Substitutions in a minibinder against an Activator of Hsp90 ATPase homologue protein

The target was the Activator of Hsp90 ATPase homologue 1/2-like C-terminal domain-containing protein from Chloroflexota.

Target sequence: MAAIVKELSIEAAPQRVWGALTQQDEIVQWWANEARVKPEVGSLGEFRFRSPAGVLQFEVAELDEGSKIHWISRKGPPQWSGTSVTWQLTPVQNGTQVVFTHEGFVKKDEVFEQTRGNWQYFLDSLKSYLETGKGTPGFPVFV

Starting binder sequence: MPMTEEELRREFERLRREFRRKAREQGLDPKDVDEFLDYVRREFKGDLARVVAYLRRNSAFIFYFIKELLEEER

The two are predicted to dock like this:
Amino acid sequence: MAAIVKELSIEAAPQRVWGALTQQDEIVQWWANEARVKPEVGSLGEFRFRSPAGVLQFEVAELDEGSKIHWISRKGPPQWSGTSVTWQLTPVQNGTQVVFTHEGFVKKDEVFEQTRGNWQYFLDSLKSYLETGKGTPGFPVFV
Amino acid sequence: MPMTEEELRREFERLRREFRRKAREQGLDPKDVDEFLDYVRREFKGDLARVVAYLRRNSAFIFYFIKELLEEER
Repeated sequence: MAAIVKELSIEAAPQRVWGALTQQDEIVQWWANEARVKPEVGSLGEFRFRSPAGVLQFEVAELDEGSKIHWISRKGPPQWSGTSVTWQLTPVQNGTQVVFTHEGFVKKDEVFEQTRGNWQYFLDSLKSYLETGKGTPGFPVFV
Repeated sequence: MPMTEEELRREFERLRREFRRKAREQGLDPKDVDEFLDYVRREFKGDLARVVAYLRRNSAFIFYFIKELLEEER
């Protein structure tokens, strides 16, 4: 089993980061073009990308407000089947340390590598959104 | 180092041929690839550099995206 692990520091309080990860009006500022989500364990989040079209779904498996979110992949490329995402938020002196994990991949194939690169792009987008007010939602166009 | 316009056109056509070949291998109509690529070009307002960058970065996801686009048209 393979995993994607990313760490970043964001100059925003943990509750602000939490809001950006759980509120559909915020998710569309850094990640998907459209989102339908509820911050409830067992709910199914749907994330639509319009450049180009595509739909991803994650089920919320765990919510520890301000500190941890666990998502199970339910719709996406076939290689995402059986994978899950964890966001861990830890307060630090000037903001939040975020540890992002997407794990459960069968192998490190081309989908794994493109998934890894796309998460880096969107984590940079999240940081920009929270620190400057402007993210870059939608699929990346440059590497 | 940015690609020239000629290099971008060649790379776009190379990608189109590759995707059409892979589409046939998966039982998809190669014309669905052409429709998807037309859609992508419209979304990026004809900016071929951005189109090529997108296609190269997401080449493994392309057929999932095509299948999703076809499902939404129903």

Nothing was measured experimentally; all structures and binding effects are computational predictions.

The first candidate, with Y39H and Y64I, was predicted to be a weaker binder than the starting design, which remained the running best. Binder Y39, on helix 2, had rested on target P52 and hydrogen-bonded to the backbone of target R50. Binder Y64, on helix 3, had lain against target G76 and P77 and hydrogen-bonded to the backbone of V55 and G76. Isoleucine has neither the ring nor the hydroxyl for that role, although the candidate could not be placed on the target reliably enough to check this.

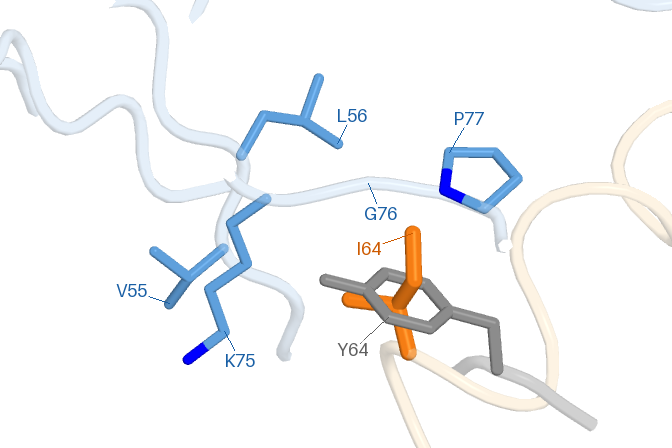
Y64I near target V55, G76 and P77, with the old side chain gray, the new one orange and target residues blue. Each close-up shows one of several predicted models, with close polar atoms joined by dashes; a bond that most other predictions lack is treated as absent in the text.

With R50E, R56F and Y64M, all on helix 3, computed binding came out weaker than for the running best. Binder R50 had leaned on target V141, while binder R56 had only grazed target Q114. The position of the altered binder was uncertain, so loss of the ring at position 64 was only one possible cause.

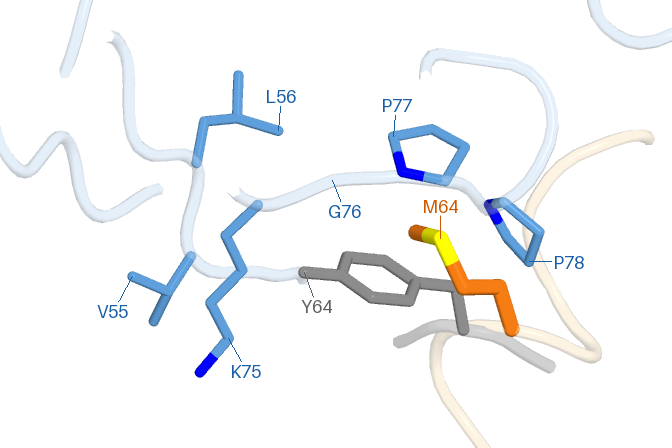
Y64M beside target V55, L56, G76 and P77.

The substitutions F36Y and R57T were predicted to stabilize the complex, and both were carried forward. Binder Y36 met target P52 as phenylalanine had. Binder T57 gave up the arginine's hydrogen bonds to target G117 and N118, but kept the backbone bond to Q114, extended its packing from P140 to V141 and F142, and hydrogen-bonded to the F142 backbone. A short side chain bearing both a methyl and a hydroxyl plausibly suited this nonpolar loop with its accessible backbone. The gain came despite losses elsewhere, including the hydrogen bond from binder Y39 to target R50.

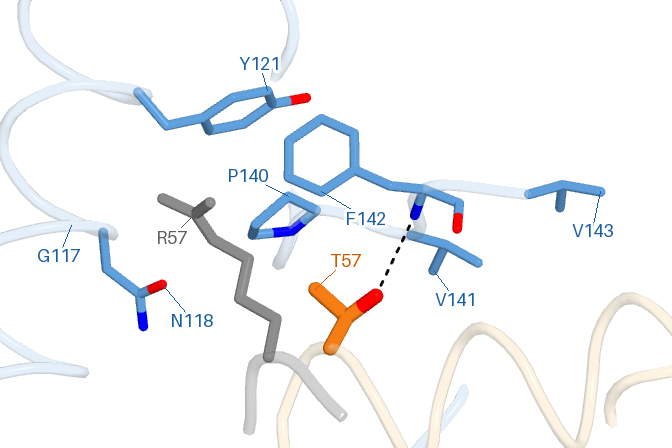
R57T among target G117, N118, P140, V141 and F142.

The predicted affinity conferred by E43M, A53E and F61Y trailed far behind that of the running best. Binder E43 had hydrogen-bonded to target S51, binder A53 had touched target V143, and binder F61 had nestled among target P77, V111, Q114, T115 and F139. A new charge or hydroxyl may have been costly against largely nonpolar surfaces, but no dependable model of the complex emerged.

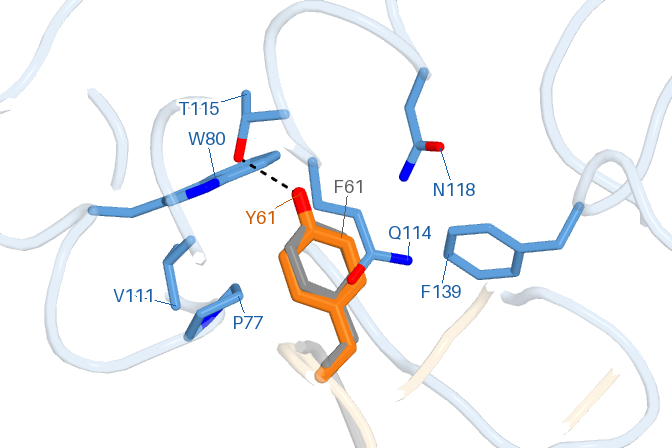
F61Y among target P77, V111, Q114, T115 and F139.

Adding K22E and F61H to the binder was expected to make binding much weaker. Binder K22, on helix 1, had scarcely reached target E110, though a glutamate there could repel it. Histidine put a smaller, more polar ring in place of the well-enclosed binder F61. That seemed the likelier cause, but the binding geometry was unresolved.

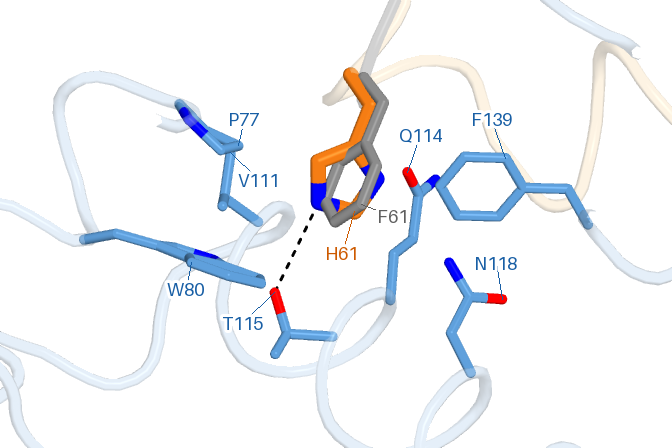
F61H with target P77, W80, V111 and F139.

As a variant of the running best, the candidate with V40L and E68W was a weaker binder in the prediction. Binder V40 had brushed target P52, whereas leucine found no lasting partner. Binder W68 exchanged a salt bridge with target K75 for packing against target A53, G54 and V55. The bulky ring may not have repaid the lost charge pair, or the leucine may have fitted poorly within the binder.

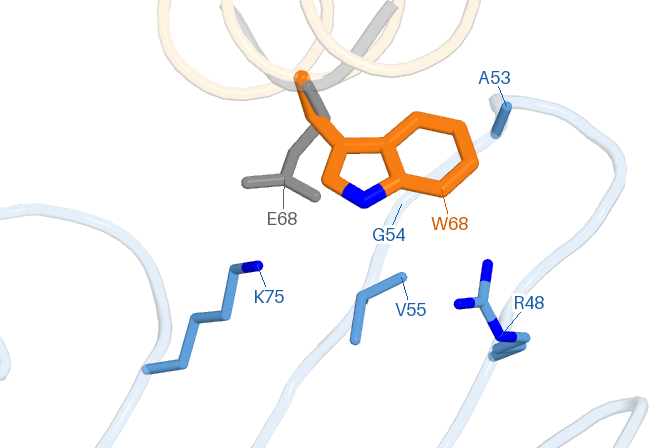
E68W near target A53, G54, V55 and K75.

With Y54F and Y64W, modelled binding came out stronger, and this candidate became the running best. Binder F54 retained the tyrosine's contacts with target P52 and V141. Binder W64 lost the tyrosine's hydrogen bonds to the target backbone but spread beyond G76 and P77 to G54, L56 and F139. Glycines leave flat stretches of backbone uncovered, and the broad indole probably covered these and the adjoining nonpolar side chains more fully.

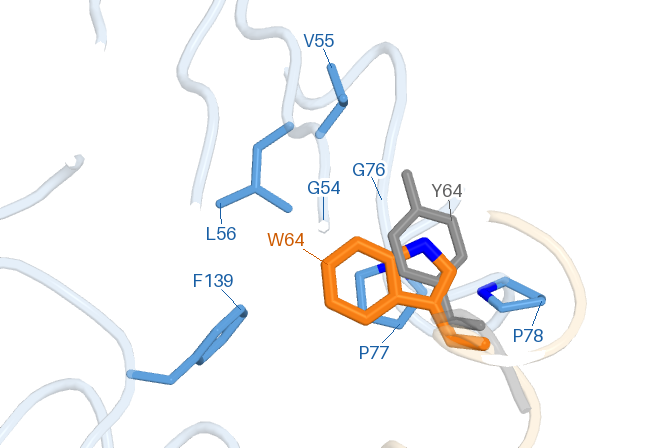
Y64W against target G54, L56, G76, P77 and F139.

The computed outcome of E68T and E72M was a more stable complex, and both substitutions were adopted. Binder T68 traded the salt bridge with target K75 for contact with target A53, G54 and V55. Binder M72 settled on target A53, where the glutamate had by then only skimmed target R48 and A53. Tryptophan at position 68 had reached the same residues as threonine, which suggested that a compact side chain fitted better, although the accompanying substitutions differed.

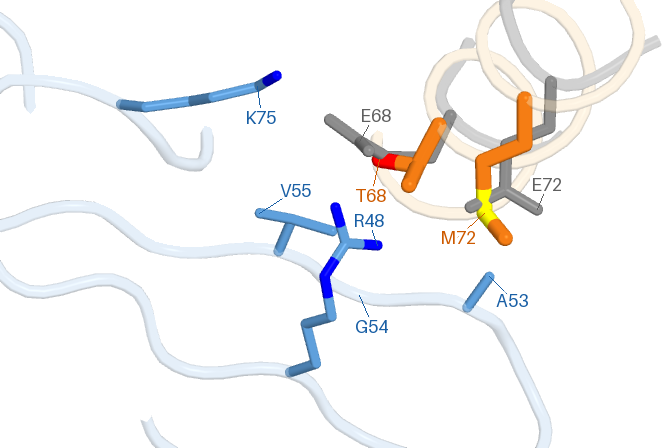
E68T and E72M near target R48, A53, G54, V55 and K75.

The affinity computed for Y36H, Y39N and W64F fell short of that of the running best. Binder H36 still met target P52, but binder N39 no longer did. Binder F64 kept most of the tryptophan's partners and added target V55, yet lost target F139. The smaller side chains may have left both patches less well covered.

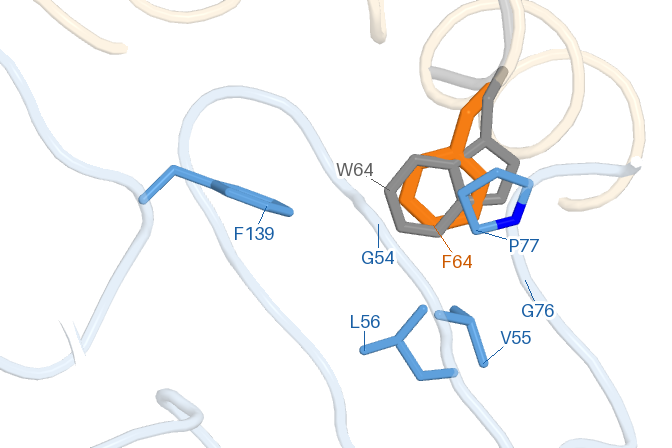
W64F beside target G54, V55, L56, P77 and F139.

Introducing F44K, F54L and W64M was predicted to weaken binding greatly. Binder F44 had been marginal at target S51, whereas binder F54 had pressed against target S51, P52 and V141, and binder W64 had spanned the patch around target G76. All of these aromatic rings went at once, and without a trustworthy bound structure the loss could not be apportioned.

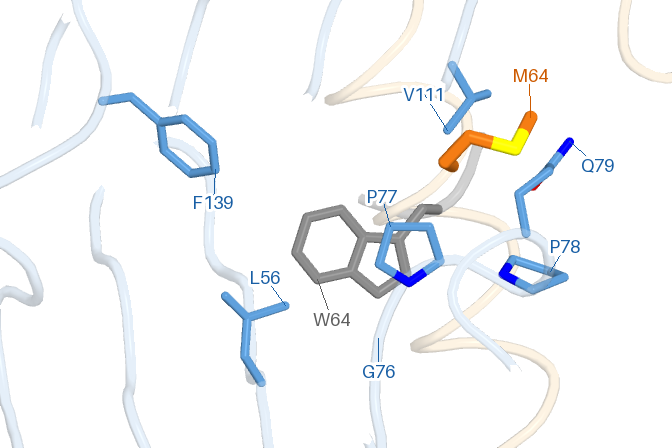
W64M near target L56, G76, P77 and F139.

The variant bearing Y36L, F61H and F65M was modelled as a far weaker binder than the running best. Binder L36 still touched target P52, and binder M65 kept target P52 and F139. Binder H61, however, held only target P77 and Q114, losing V111 and F139, and the backbone hydrogen bond from binder A60 to target Q114 disappeared. This again suggested that position 61 needed a nonpolar ring.

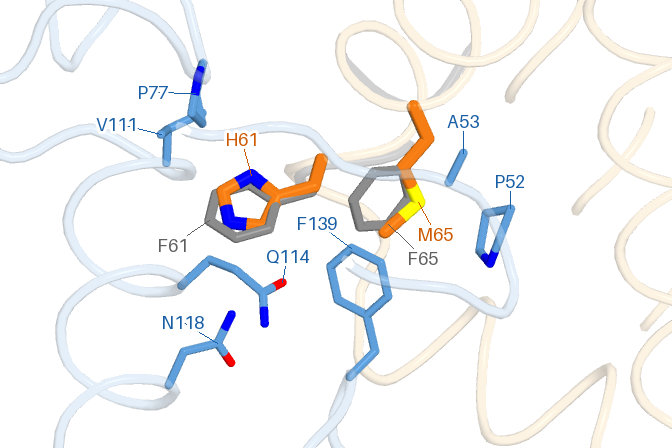
F61H and F65M with target P52, P77, V111, Q114 and F139.

With M1G, S59Q and M72E, predicted binding came out stronger, giving a new running best. Binder residue 1 made no consistent target contact in either form, and binder residue 59 stayed at the fringe of target Q114. The restored binder E72 exchanged packing on target A53 for a salt bridge with target R48. That charge pair was the most visible explanation, and the gain came even though binder A60 lost its backbone bond to target Q114 in this model.

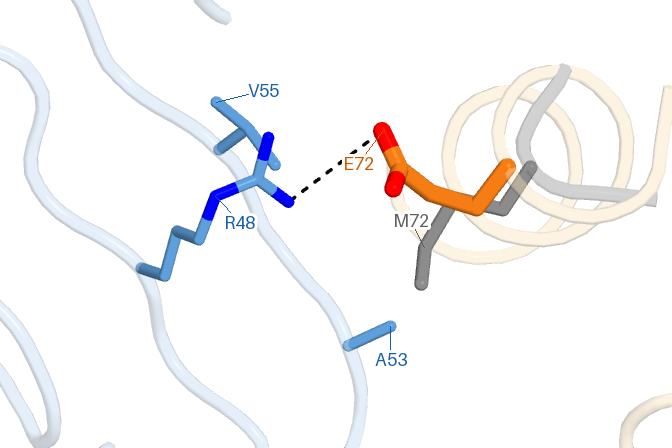
M72E near target R48, A53 and V55.

Together, Y39A, F63Y and E73R stabilized the modelled complex and were carried forward. Binder positions 63 and 73 had no persistent target partner before or after. Binder A39 lost the hydrogen bond to the backbone of target R50 but still touched target P52. Along helix 2, Y36 gained a hydrogen bond to the backbone of target P52, V40 met that proline and E43 met target S51. Meanwhile, binder F54 and F65 released P52, and binder F44 released target V141. Removing the large tyrosine may have let helix 2 settle more favorably against this target loop.

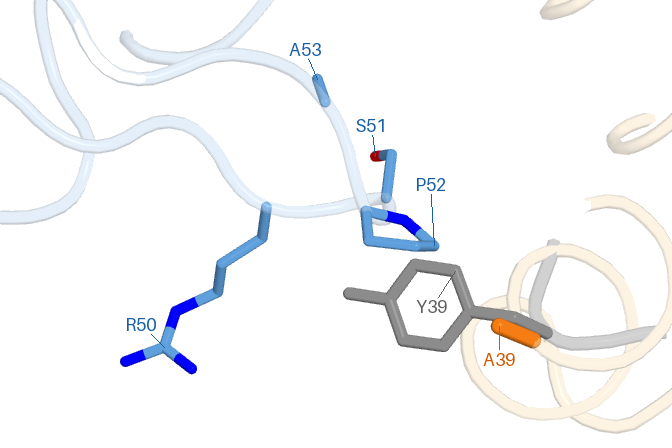
Y39A beside target R50, S51, P52 and A53.

The expected affinity with A60V and W64L lay far below that of the running best. Binder V60 kept the alanine's contacts with target E110, V111 and Q114, but lost the backbone hydrogen bond to Q114, which had reappeared in the running best. Binder W64 had by now acquired a hydrogen bond to the backbone of target G76; leucine lost this along with target G54, L56 and F139. Crowding at position 60 and poorer coverage at 64 could both have contributed.

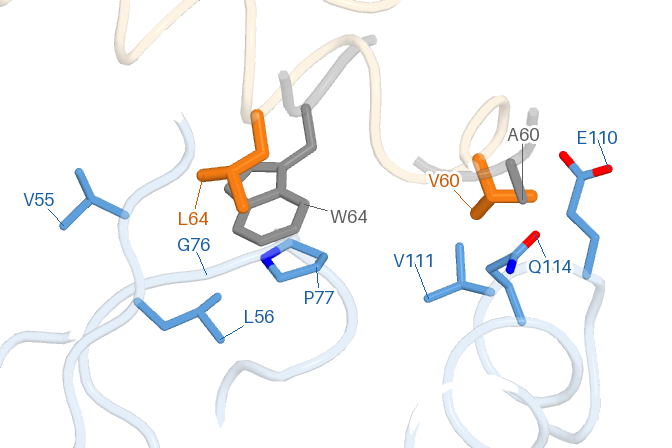
W64L and A60V with target L56, G76, P77, E110, V111 and Q114.

Adding A60I, F61M and E71R was computed to make binding much weaker. Binder I60 kept its neighbors but lost the backbone bond to target Q114, and binder M61 lost target P77, T115 and F139. Binder R71 abolished the glutamate's salt bridge with target K75 and made no stable contact in its place. Extra bulk, a missing ring and a reversed charge were each plausible causes.

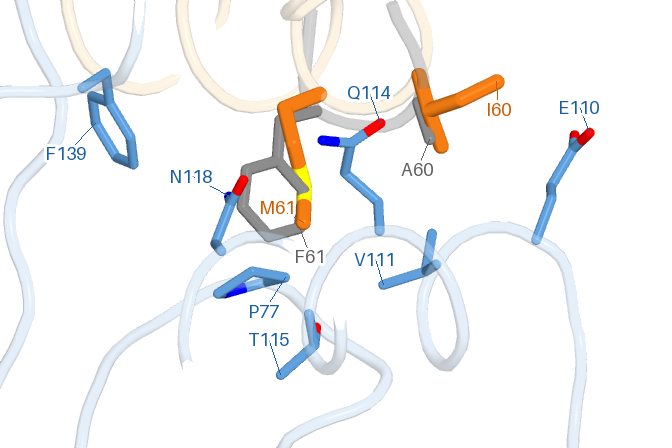
F61M and A60I among target P77, E110, V111, Q114, T115 and F139.

The candidate with Y36K, V40L and A60Y was predicted to be a much weaker binder than the running best. Binder K36 lost both the packing and the hydrogen bond at target P52, and binder A39 also parted from that proline, although binder L40 stayed on it. Binder Y60 still met target E110, V111 and Q114 but, like valine and isoleucine, lacked the backbone bond. Larger side chains here may have held helix 3 away from the target helix.

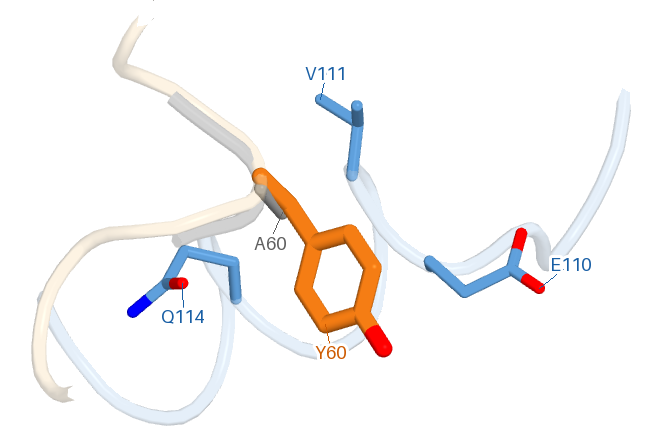
A60Y against target E110, V111 and Q114.

With F44V, N58F and F61Y, computed binding came out far weaker than for the running best. Binder residue 44 shifted from target S51 to F142. Binder F58 traded a hydrogen bond to the backbone of target P140 for packing on target Q114, F139, P140 and V141. Binder Y61 hydrogen-bonded to target T115 but lost V111, while binder Y36 and A39 came away from target P52. The added bulk may have tilted the binder, making new contacts at the expense of established ones.

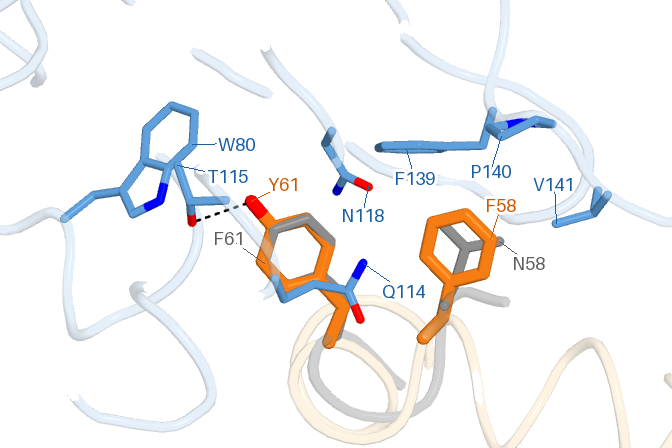
F61Y and N58F with target Q114, T115, F139, P140 and V141.

The best design overall was the candidate that introduced Y39A, F63Y and E73R. It also carried M1G, F36Y, Y54F, R57T, S59Q, Y64W and E68T, and was predicted to bind far better than the starting design, through a confidently modelled interface.

Final binder sequence: GPMTEEELRREFERLRREFRRKAREQGLDPKDVDEYLDAVRREFKGDLARVVAFLRTNQAFIYWFIKTLLEERR

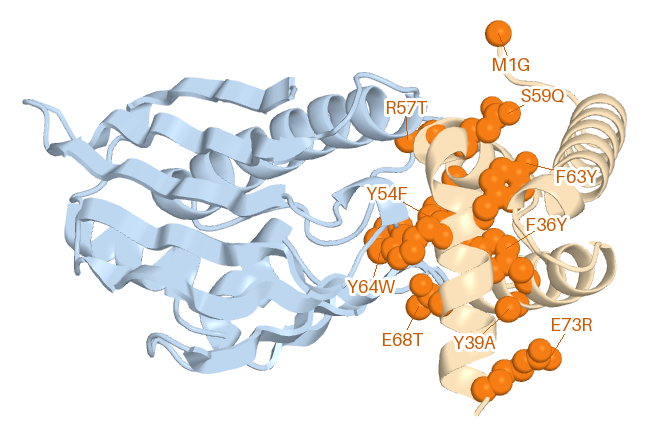
The whole final complex, with the target pale blue, the binder pale orange and side chains that differ from the start as orange spheres.

Because substitutions always came in groups, the preferences of single positions remained inferences. The predictions favored an interface carried mainly by binder helix 3, with phenylalanine at 61 among target P77, V111 and F139, and tryptophan at 64 across target G54, L56, G76 and P77. Around these rings they favored small side chains: alanine at 60 against the target helix bearing Q114, threonine at 57 on the target loop from P140 to F142, and threonine at 68 over target G54 and V55. Binder F54 and F65 supplied further nonpolar packing, and glutamates at 71 and 72 paired with target K75 and R48. On helix 2, tyrosine at 36 with alanine at 39 suited target P52. The predictions disfavored candidates that enlarged position 60, put a polar ring or a flexible chain at 61, or shrank or removed the ring system at 64.